# Reading a Binder Interface on a Periplasmic Protein, One Substitution at a Time

The surface in question belongs to a periplasmic or secreted protein, and it mixes three kinds of terrain. There is a helix with both oily and charged side chains, a set of strands with exposed edges, and several loops rich in proline and glycine. An 80-residue minibinder lies across all three. Everything said here about structure or ranking comes from computation; nothing has been measured at the bench.

Target sequence: MKMMKTLLILAITTSTMMAQSTLPPPTIDVTGEGIVNVIPDEVTINIRVENTGENTKTLKQQNDATVNEVLKFLKKTGIDDKDVRTEYMNLSKNYDYNSKTYTFAANQSLSVKLRDMNKYEPVMKGLLDTGINRIDGVTFSSSNIEALESQARKKAVENAKMKAEEYASVLNQTVGKAVLISEFRNNSGPQPMMYKSAMMADSSSGGEQTISPGEMEIKTTVNVSFLLN

Starting binder, the first incumbent: EDIRINFNKGDRAAFEAAIRALVEAYLLGFMSLKSIFEMLKKIAERSGESEEYIFDIFQKFMRADGFDDDFDIPLKFRIN

Structure prediction before any mutation:
Amino acid sequence: MKMMKTLLILAITTSTMMAQSTLPPPTIDVTGEGIVNVIPDEVTINIRVENTGENTKTLKQQNDATVNEVLKFLKKTGIDDKDVRTEYMNLSKNYDYNSKTYTFAANQSLSVKLRDMNKYEPVMKGLLDTGINRIDGVTFSSSNIEALESQARKKAVENAKMKAEEYASVLNQTVGKAVLISEFRNNSGPQPMMYKSAMMADSSSGGEQTISPGEMEIKTTVNVSFLLN
Amino acid sequence: EDIRINFNKGDRAAFEAAIRALVEAYLLGFMSLKSIFEMLKKIAERSGESEEYIFDIFQKFMRADGFDDDFDIPLKFRIN
């Protein structure tokens, strides 16, 4: 009884190895794109405070004073504390060729999320009145971003399937099961180009814009391999 | 002496990111051109750069972001 079980296992393994070595499956390999447009309702502003000096205690005091100015401004503007993130201060030592001495540099990054887009203009203007040295970036997004990304993924796979069906139908064949899906990840940020018609009305009206807000594009690209029947 | 400097002169990354943010806000319709040019003047003042230089960066970014390859700043905002 043990010898028959061992022999059966050996016969099964040899058969499967031979089948795997001889036949690549016929496939249709396509790229699918899914696009969802949304009016952004959130923005994240990344800023930086930088100071230099020869005395680390004075340098820290200057940096903290500027950060406190920013935080006080944001609180006065009605920004919830949970929407402001402050990184730890970074301190470095550098050689200054002009003075031929070592100097210290302090920097500290802050991240501000705005959930009310009407605050974007007054917050940006007020930040420029503080002692910040740098705006590292601004990212527009949606509070519904996860659902919109899911929707874009579904559209990408649907687009890939439609392309595969077009190719197969011309050959009087059919599309089988998907055997490989690979997502092109990248770019969770807003697209530079929105609806051009929405933006052009400003220059024709002589100053003030009266048109609808633009939309940002959420795009997902997938590679899909379908069996070709 | 502690001089309040918002943007370091010659640090293009510091004010270019701010200008890109203004371009994006305009394209999305959250700021008017009037408000944007007011802020560009403030960026020029705080960075120590000329208004013309800052406005040209803004125009370059407006064209490069695909809004309008021929975008020109309305003449009423230009100060040479």

In the starting model, the binder's first helix runs over target strand residues such as Ile135, Val138 and Phe140 and reaches the loops around Pro40 and Gly214. Its second helix lies along the target helix that carries Glu121, Met124, Lys125 and Leu128. Here binder Glu38 forms a salt bridge with target Lys125, and binder Lys42 forms one with target Asp129. Near the binder's N-terminus, a loop approaches target Asn133 and Arg134, where binder Asp11 pairs with Arg134.

Each problem below compares a variant with the incumbent, the best-ranked design so far. Try to predict the answer before reading the result.

## 1. p.Asn8Met

Binder residue 8 sits in the N-terminal loop, where the incumbent's Asn8 only grazes target Glu50. What happens when this polar side chain becomes a longer, nonpolar one?

Result: The variant ranks better and becomes the incumbent. Met8 now rests against target Arg134 and pairs backbone to backbone with target Asn133, while the neighboring binder Phe7 gains contact with Ile132. A plausible reason is that methionine offers more nonpolar surface than asparagine.

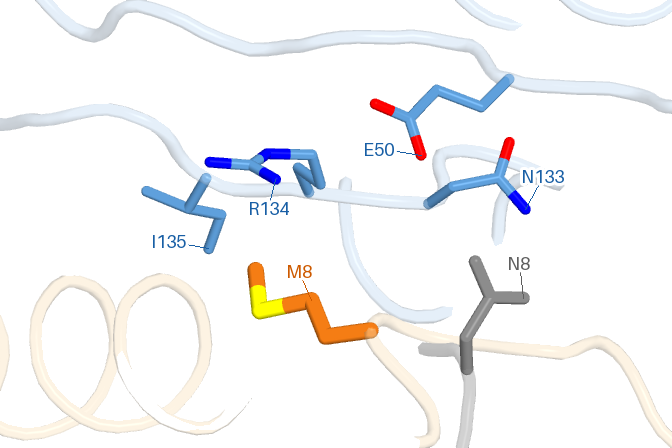
Close-up of p.Asn8Met, with the old side chain in gray, the new one in orange and target residues Glu50, Asn133, Arg134 and Ile135 in blue. Only one of the repeated predictions is pictured each time, with dashes for its possible hydrogen bonds; the text goes by what most predictions agree on, which may be fewer bonds.

## 2. p.Glu24Met/p.Arg46His

Glu24, on the binder's first helix, skims target Val138 and Phe140. Arg46, near the end of the second helix, uses its side chain to hydrogen-bond to the backbone of target Leu128, Thr130 and Ile132. How does the design fare when both change?

Result: This pair scores below the incumbent, which stays. Met24 finds target Pro192, but His46 merely brushes Leu128 and the arginine's hydrogen bonds are gone. The modelled binder also shifts, with binder Lys34 gaining Glu208 while Leu28 loses Glu215 and Phe67 loses Lys196. Losing the long, charged arginine may contribute, but the pair cannot say which substitution matters more.

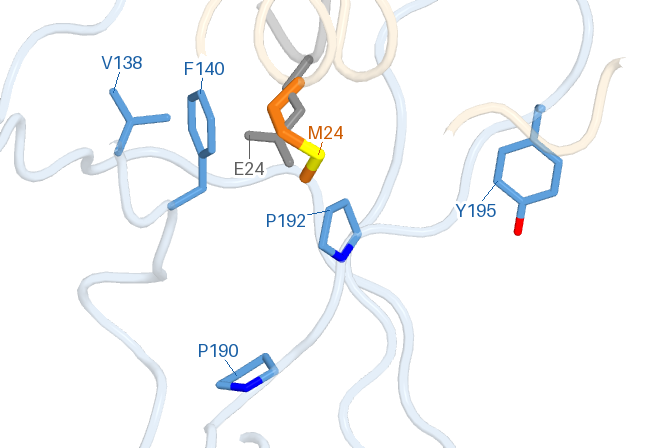
Close-up of p.Glu24Met, with target residues Val138, Phe140, Pro190, Pro192 and Tyr195.

## 3. p.Phe30His

Phe30 lies in the loop between the binder's first two helices and touches target Pro40, Met117 and Phe140. Can histidine, also a ring but a more polar one, take its place?

Result: The substitution is disfavored by the calculation, and the incumbent is kept. His30 retains only Met117. Elsewhere, binder Leu28 loses Glu215 and Phe67 loses Lys196. Histidine's greater polarity probably suits this nonpolar trio less well.

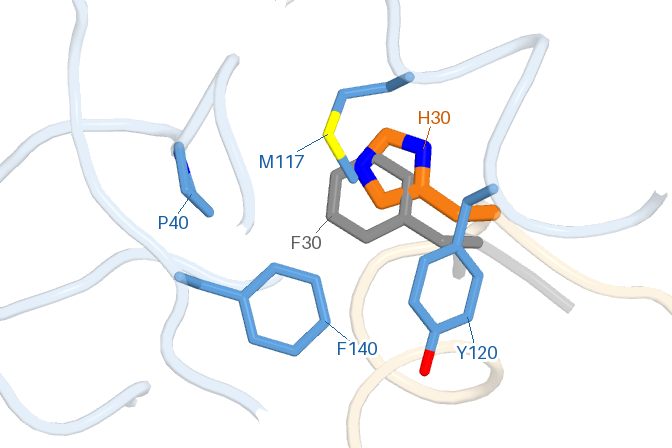
Close-up of p.Phe30His, with target residues Pro40, Met117, Tyr120 and Phe140.

## 4. p.Leu28Tyr

Leu28, late in the binder's first helix, contacts target Pro40, Phe140, Pro192, Gly214 and Glu215. What does a larger, aromatic side chain do here?

Result: The variant scores above the incumbent and replaces it. Tyr28 keeps most of the old contacts, trading Pro192 for Pro190 and adding Met216. The binder's placement shifts too: the backbone of Ala21 now hydrogen-bonds to target Tyr120, and Leu27 pairs backbone to backbone with Gly214. Tyrosine's extra aromatic surface may help among these prolines and nonpolar residues.

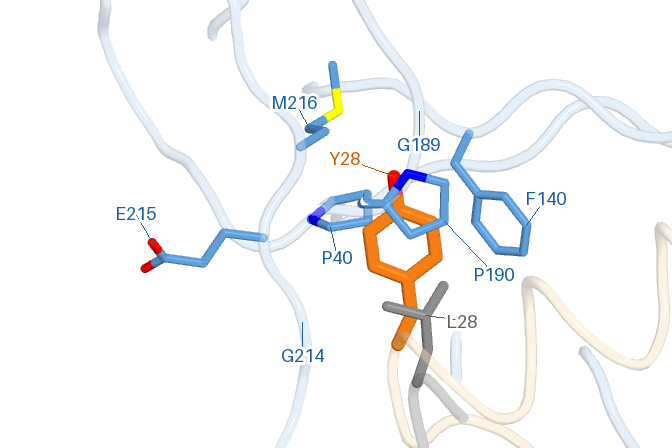
Close-up of p.Leu28Tyr, with target residues Pro40, Phe140, Gly189, Pro190, Gly214, Glu215 and Met216.

## 5. p.Arg46Phe

In the current incumbent, the side chain of Arg46 hydrogen-bonds to the backbone of target Leu128. Would a large nonpolar ring on the second helix do as well beside that leucine?

Result: No; the substitution is predicted to be strongly damaging, and the incumbent stands. Phe46 only grazes Leu128, and nearby binder Ile43 loses its own contact with that residue. Phenylalanine's side chain cannot form the hydrogen bond that arginine's does, which likely accounts for part of the drop.

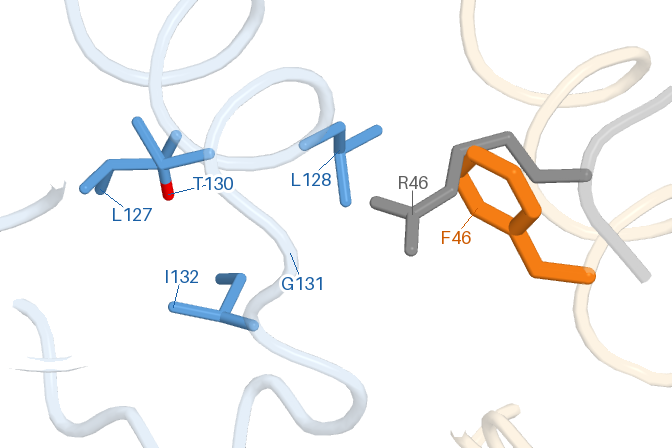
Close-up of p.Arg46Phe, with target residues Leu127, Leu128, Thr130, Gly131 and Ile132.

## 6. p.Tyr26Trp/p.Tyr28Ala

Both positions are on the binder's first helix. Tyr26 has no lasting contact with the target, whereas Tyr28 touches Pro40, Phe140, Pro190, Gly214, Glu215 and Met216. What is the net effect of enlarging one side chain and shrinking the other?

Result: The variant ranks far worse, so the incumbent remains. Trp26 does reach target Met199 and Ile211, and binder Lys34 gains Gly207. Ala28 keeps Phe140 and Pro190 and pairs through its backbone with Gly214, but the remaining contacts vanish. The loss of a large aromatic surface at position 28 is a likely contributor, though the two substitutions are not separated.

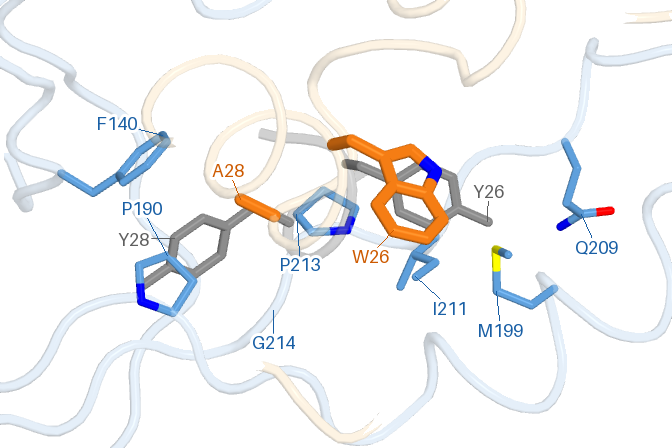
Close-up of p.Tyr26Trp/p.Tyr28Ala, with target residues Phe140, Pro190, Met199, Gln209, Ile211, Pro213 and Gly214.

## 7. p.Ser32Ala

Ser32, in the loop leading into the binder's second helix, just skims target Glu121. Does removing its hydroxyl group matter?

Result: Hardly at all; the variant ranks level with the incumbent, which is retained. Ala32 meets target Glu208, Gln209 and Thr210, and binder Asp68 gains Met199. Against that, binder Ser35 loses its packing with Glu121 and Ile43 loses Leu128. These gains and losses may roughly cancel.

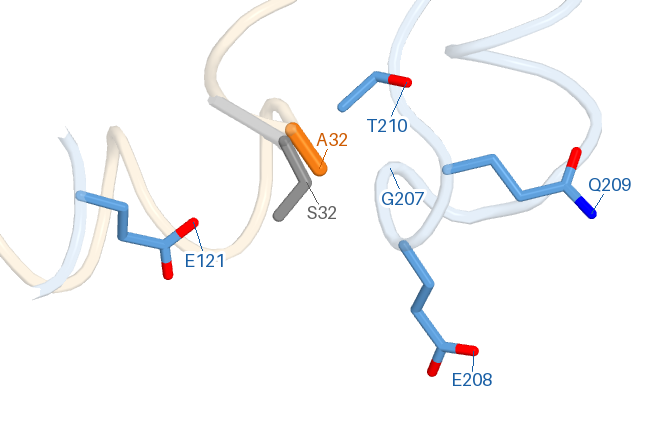
Close-up of p.Ser32Ala, with target residues Glu121, Gly207, Glu208, Gln209 and Thr210.

## 8. p.Phe67Trp

Phe67 sits in a loop toward the binder's C-terminus, against target Met194. Is a still larger aromatic side chain an improvement?

Result: It is predicted to be tolerated, with no clear change in rank, and the incumbent stays. Trp67 holds the same Met194 contact, while binder Tyr28 swaps Pro190 for Pro192. Both side chains are nonpolar aromatics, so a similar ranking is unsurprising.

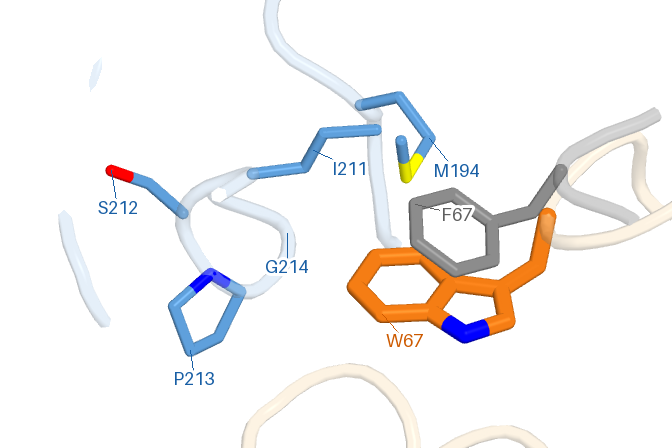
Close-up of p.Phe67Trp, the old binder laid onto the new pose, with target residues Met194, Ile211, Ser212, Pro213 and Gly214.

## 9. p.Ala18Val/p.Asp68Pro

Ala18, on the binder's first helix, lightly brushes target Ile135. Asp68, in the C-terminal loop region, has no stable partner on the target. What follows from a slightly bulkier residue at one site and a rigid proline at the other?

Result: The pair is predicted to be advantageous and becomes the incumbent. Val18 now sits firmly against Ile135, while Pro68 still touches nothing. The binder's placement changes: Ile5 gains target Glu50, Asn51 and Thr52, though the hydrogen bond from Ala21's backbone to Tyr120 disappears. Valine's added nonpolar surface suits an isoleucine neighbor, but the gain belongs to the pair, since neither substitution is tested alone.

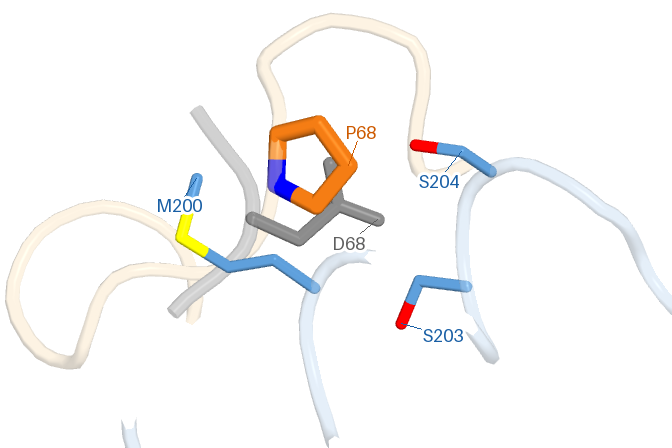
Close-up of p.Asp68Pro, the old binder laid onto the new pose, with target residues Met200, Ser203 and Ser204.

## 10. p.Met39Leu

Met39, on the binder's second helix, rests on target Met124, Lys125 and Leu128. Is leucine an adequate stand-in?

Result: The calculation sees no real difference, and the incumbent holds. Leu39 keeps Met124 and Lys125 but gives up Leu128. Farther away, binder Met8 gains Ile135 and Ile5 loses Asn51. Both residues are nonpolar and of similar size, which fits the near tie.

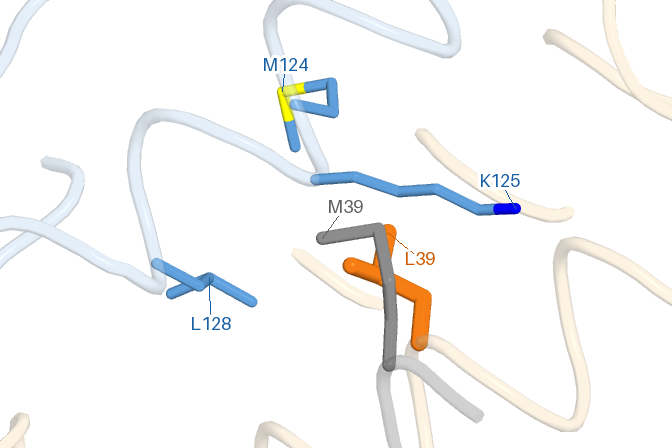
Close-up of p.Met39Leu, with target residues Met124, Lys125 and Leu128.

## 11. p.Met8Glu

Met8, in the N-terminal loop, lies against target Arg134 and pairs through its backbone with Asn133. Could a negatively charged side chain serve here, with an arginine so close?

Result: The variant is predicted to weaken binding greatly, and the incumbent stays. Glu8 makes no lasting contact, not even with Arg134. The backbone pairing with Asn133 is lost, as are binder Ile5's contacts with Asn51 and Thr52 and its backbone hydrogen bond to Asn133. Binder Tyr26 gains only Ile211. Replacing a nonpolar side chain with a charged one probably costs useful packing.

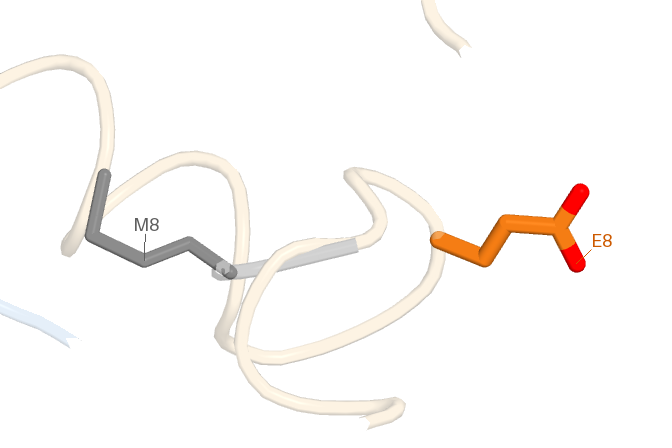
Close-up of p.Met8Glu, the old binder laid onto the new pose, with no target residue close enough to be drawn.

## 12. p.Ile43Trp

Ile43, on the binder's second helix, touches target Leu128. Does a much larger nonpolar side chain strengthen that contact?

Result: The variant scores below the incumbent, which is kept. Trp43 has no stable contact with the target, and binder Ile5 also loses Asn51. Tryptophan's bulk may simply be too great for this position.

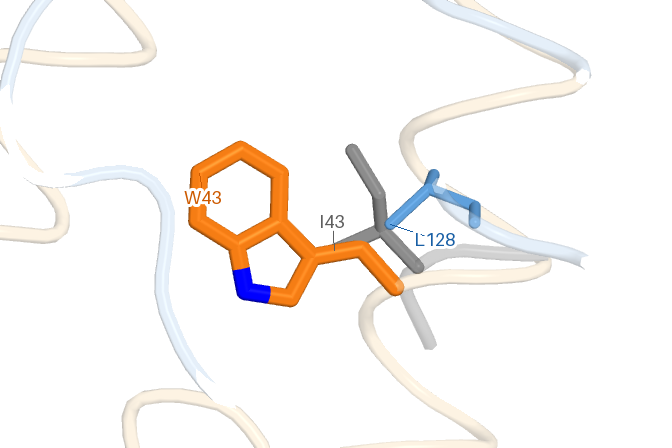
Close-up of p.Ile43Trp, with target residue Leu128.

## 13. p.Ala25Gly/p.Gly66Asn

Ala25, on the binder's first helix, touches target Tyr120. Gly66, in the loop before Phe67, is free of the target. What do a smaller residue at the first site and a polar one at the second achieve?

Result: Together they are predicted to be tolerated, ranking about even with the incumbent, which remains. Gly25 grazes Tyr120 and Phe140, and Asn66 grazes Met194. Binder Ala14 gains Arg134, and the backbones of Ala21 and Ser32 hydrogen-bond to Tyr120 and Glu121. Binder Phe7, however, loses Arg134 and Ile135. The new contacts may offset the lost ones.

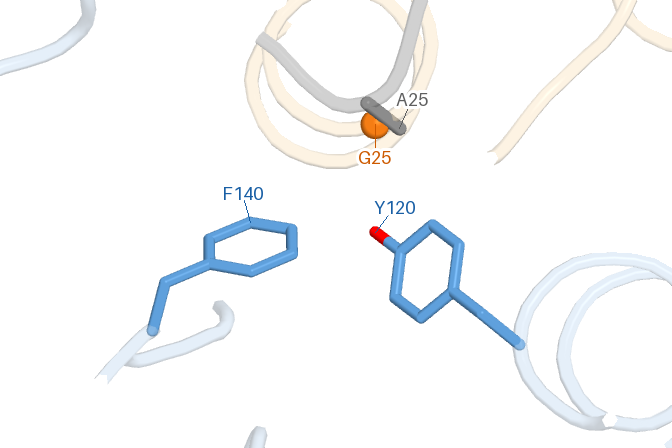
Close-up of p.Ala25Gly, with target residues Tyr120 and Phe140.

## 14. p.Phe67Tyr

In this incumbent, Phe67 has no settled contact with the target. Does adding a hydroxyl group to the ring change the ranking?

Result: Not noticeably, and the incumbent stays in place. Tyr67 does gain contact with target Tyr195. The contacts alone do not explain why this addition brings no predicted benefit.

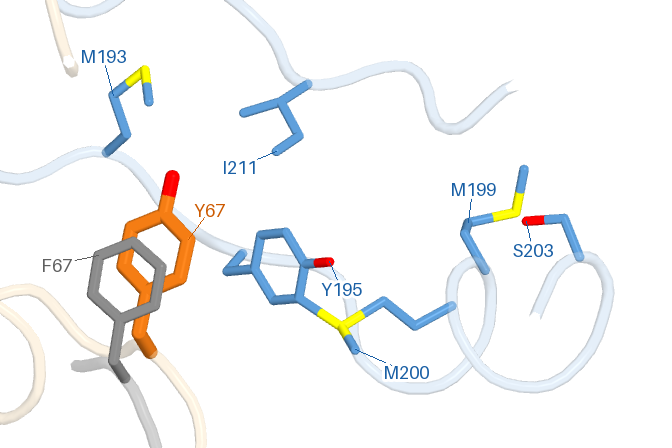
Close-up of p.Phe67Tyr, with target residues Met193, Tyr195, Met199, Met200, Ser203 and Ile211.

## 15. p.Ser35Gln/p.Met39Leu

Ser35 and Met39 both lie on the binder's second helix. Ser35 hydrogen-bonds to target Glu121 and also touches Lys125; Met39 covers Met124, Lys125 and Leu128. What if both are replaced?

Result: The variant ranks about the same, leaving the incumbent unchanged. Gln35 keeps contact with Glu121 but not the hydrogen bond, and Leu39 keeps Met124 and Lys125. The binder shifts: Ile5 loses Glu50, Asn51 and Thr52, and binder Glu38 comes near the like-charged Glu121. A new salt bridge between binder Arg4 and target Glu69 may compensate.

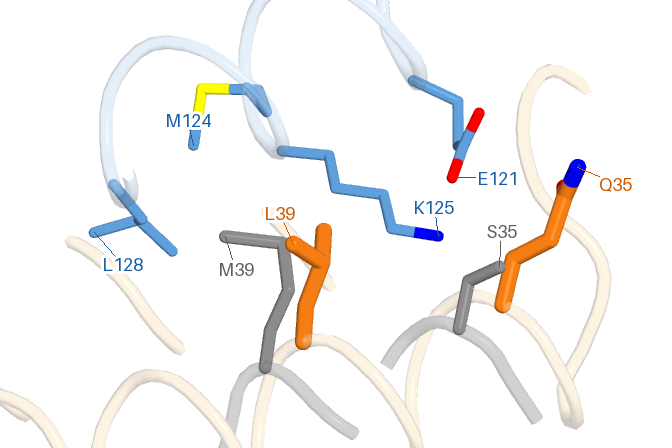
Close-up of p.Ser35Gln/p.Met39Leu, with target residues Glu121, Met124, Lys125 and Leu128.

## 16. p.Ala17Ile/p.Tyr26Phe

Neither Ala17 nor Tyr26, both on the binder's first helix, has a stable contact with the target. Can a bulkier residue at 17 and the loss of a hydroxyl at 26 alter the outcome?

Result: The ranking is essentially unchanged, and the incumbent is retained. Ile17 reaches target Gly137, while Phe26 remains without a partner. Glycine has no side chain to pack against, so the new contact may be worth little.

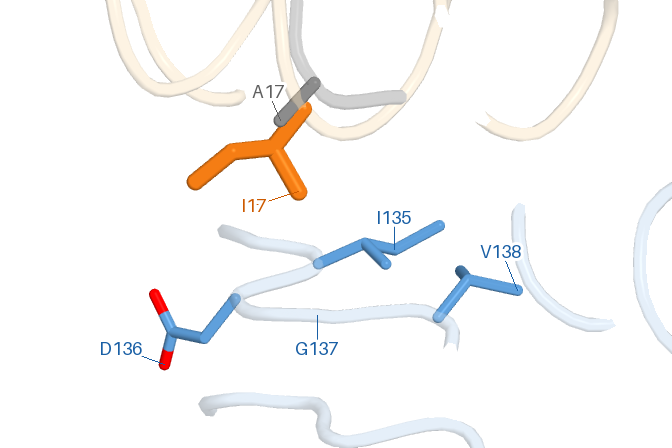
Close-up of p.Ala17Ile, with target residues Ile135, Asp136, Gly137 and Val138.

## 17. p.Ala25Gly

Here the substitution at position 25 stands alone, again replacing an alanine that touches target Tyr120. Is that small side chain important by itself?

Result: Apparently not; the variant scores close to the incumbent, which stays. Gly25 skims Tyr120 and Phe140. Binder Ala17 gains Asp136, and the backbones of Ala21 and Ser32 hydrogen-bond to Tyr120 and Glu121, while Phe7 loses Ile135 and Met8 loses its backbone pairing with Asn133. Alanine and glycine differ little in size, consistent with a small effect.

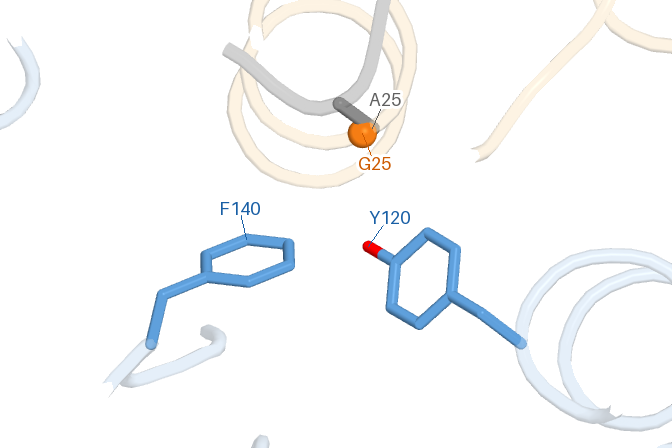
Close-up of p.Ala25Gly on its own, with target residues Tyr120 and Phe140.

## 18. p.Ser35Gly/p.Ile36Val

Ser35 again starts with its hydrogen bond to target Glu121 and its contact with Lys125. Its neighbor on the second helix, Ile36, does not engage the target. What does trimming both side chains do?

Result: The pair is predicted to be tolerated, at about the incumbent's level, so nothing is carried forward. Gly35 only skims Glu121 and Lys125, and Val36 touches nothing. Binder Glu38 nears the like-charged Glu121, and Ile5 loses Glu50, Asn51 and Thr52. The contacts do not show why these losses cost so little.

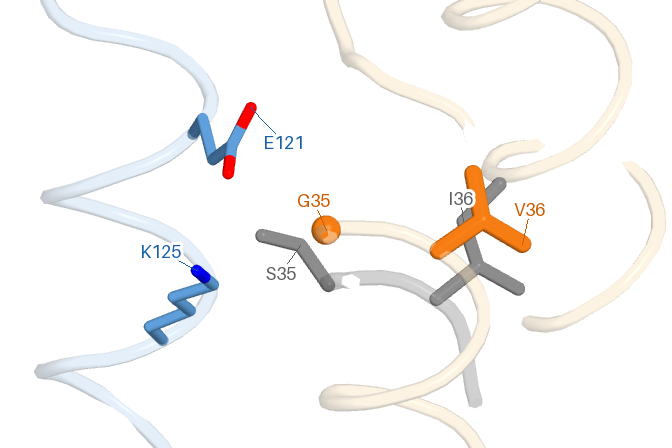
Close-up of p.Ser35Gly/p.Ile36Val, with target residues Glu121 and Lys125.

## The best design

The overall best is the incumbent set by p.Ala18Val/p.Asp68Pro, which also carries p.Asn8Met and p.Leu28Tyr. It ranks far better than the starting binder, and its interface is modelled with confidence.

Final binder: EDIRINFMKGDRAAFEAVIRALVEAYLYGFMSLKSIFEMLKKIAERSGESEEYIFDIFQKFMRADGFPDDFDIPLKFRIN

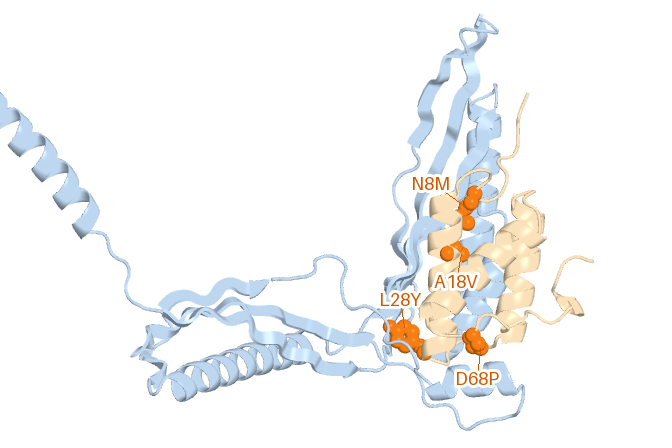
The whole final complex, with the target in pale blue, the binder in pale orange and the side chains that differ from the start as orange spheres.

## What this target wants from a binder

Beside target Asn133 and Arg134, the predictions favor a nonpolar residue at binder position 8. Methionine ranks above asparagine and far above glutamate, so a nearby arginine is no guarantee that a negative charge will help.

Around Pro40, Phe140 and Gly214, they favor a large aromatic at position 28. Tyrosine outranks leucine; alanine appears only in a poor pair, so its own cost is uncertain. At position 30, facing Pro40, Met117 and Phe140, phenylalanine is preferred to histidine.

Where the second helix meets Leu128, the advice is to keep Arg46, whose side chain bonds to the target's backbone. Phenylalanine is strongly disfavored there, and histidine appears only in a losing pair. Isoleucine is a better choice than tryptophan at position 43. The salt bridges from binder Asp11, Glu38 and Lys42 are sensible to preserve, although no variant tests them directly.

Valine at position 18 fits well against Ile135, but its benefit is not separated from that of Pro68. Positions 25, 32, 39 and 67 look forgiving of the substitutions tried singly, and position 35 tolerates changes made alongside others.

Finally, a new contact is not automatically a gain. Tyr67 acquires one without ranking higher, and Trp26 acquires two in a variant that falls far behind. The predictions favor matching size and polarity to the local surface while keeping the contacts that already hold the interface together.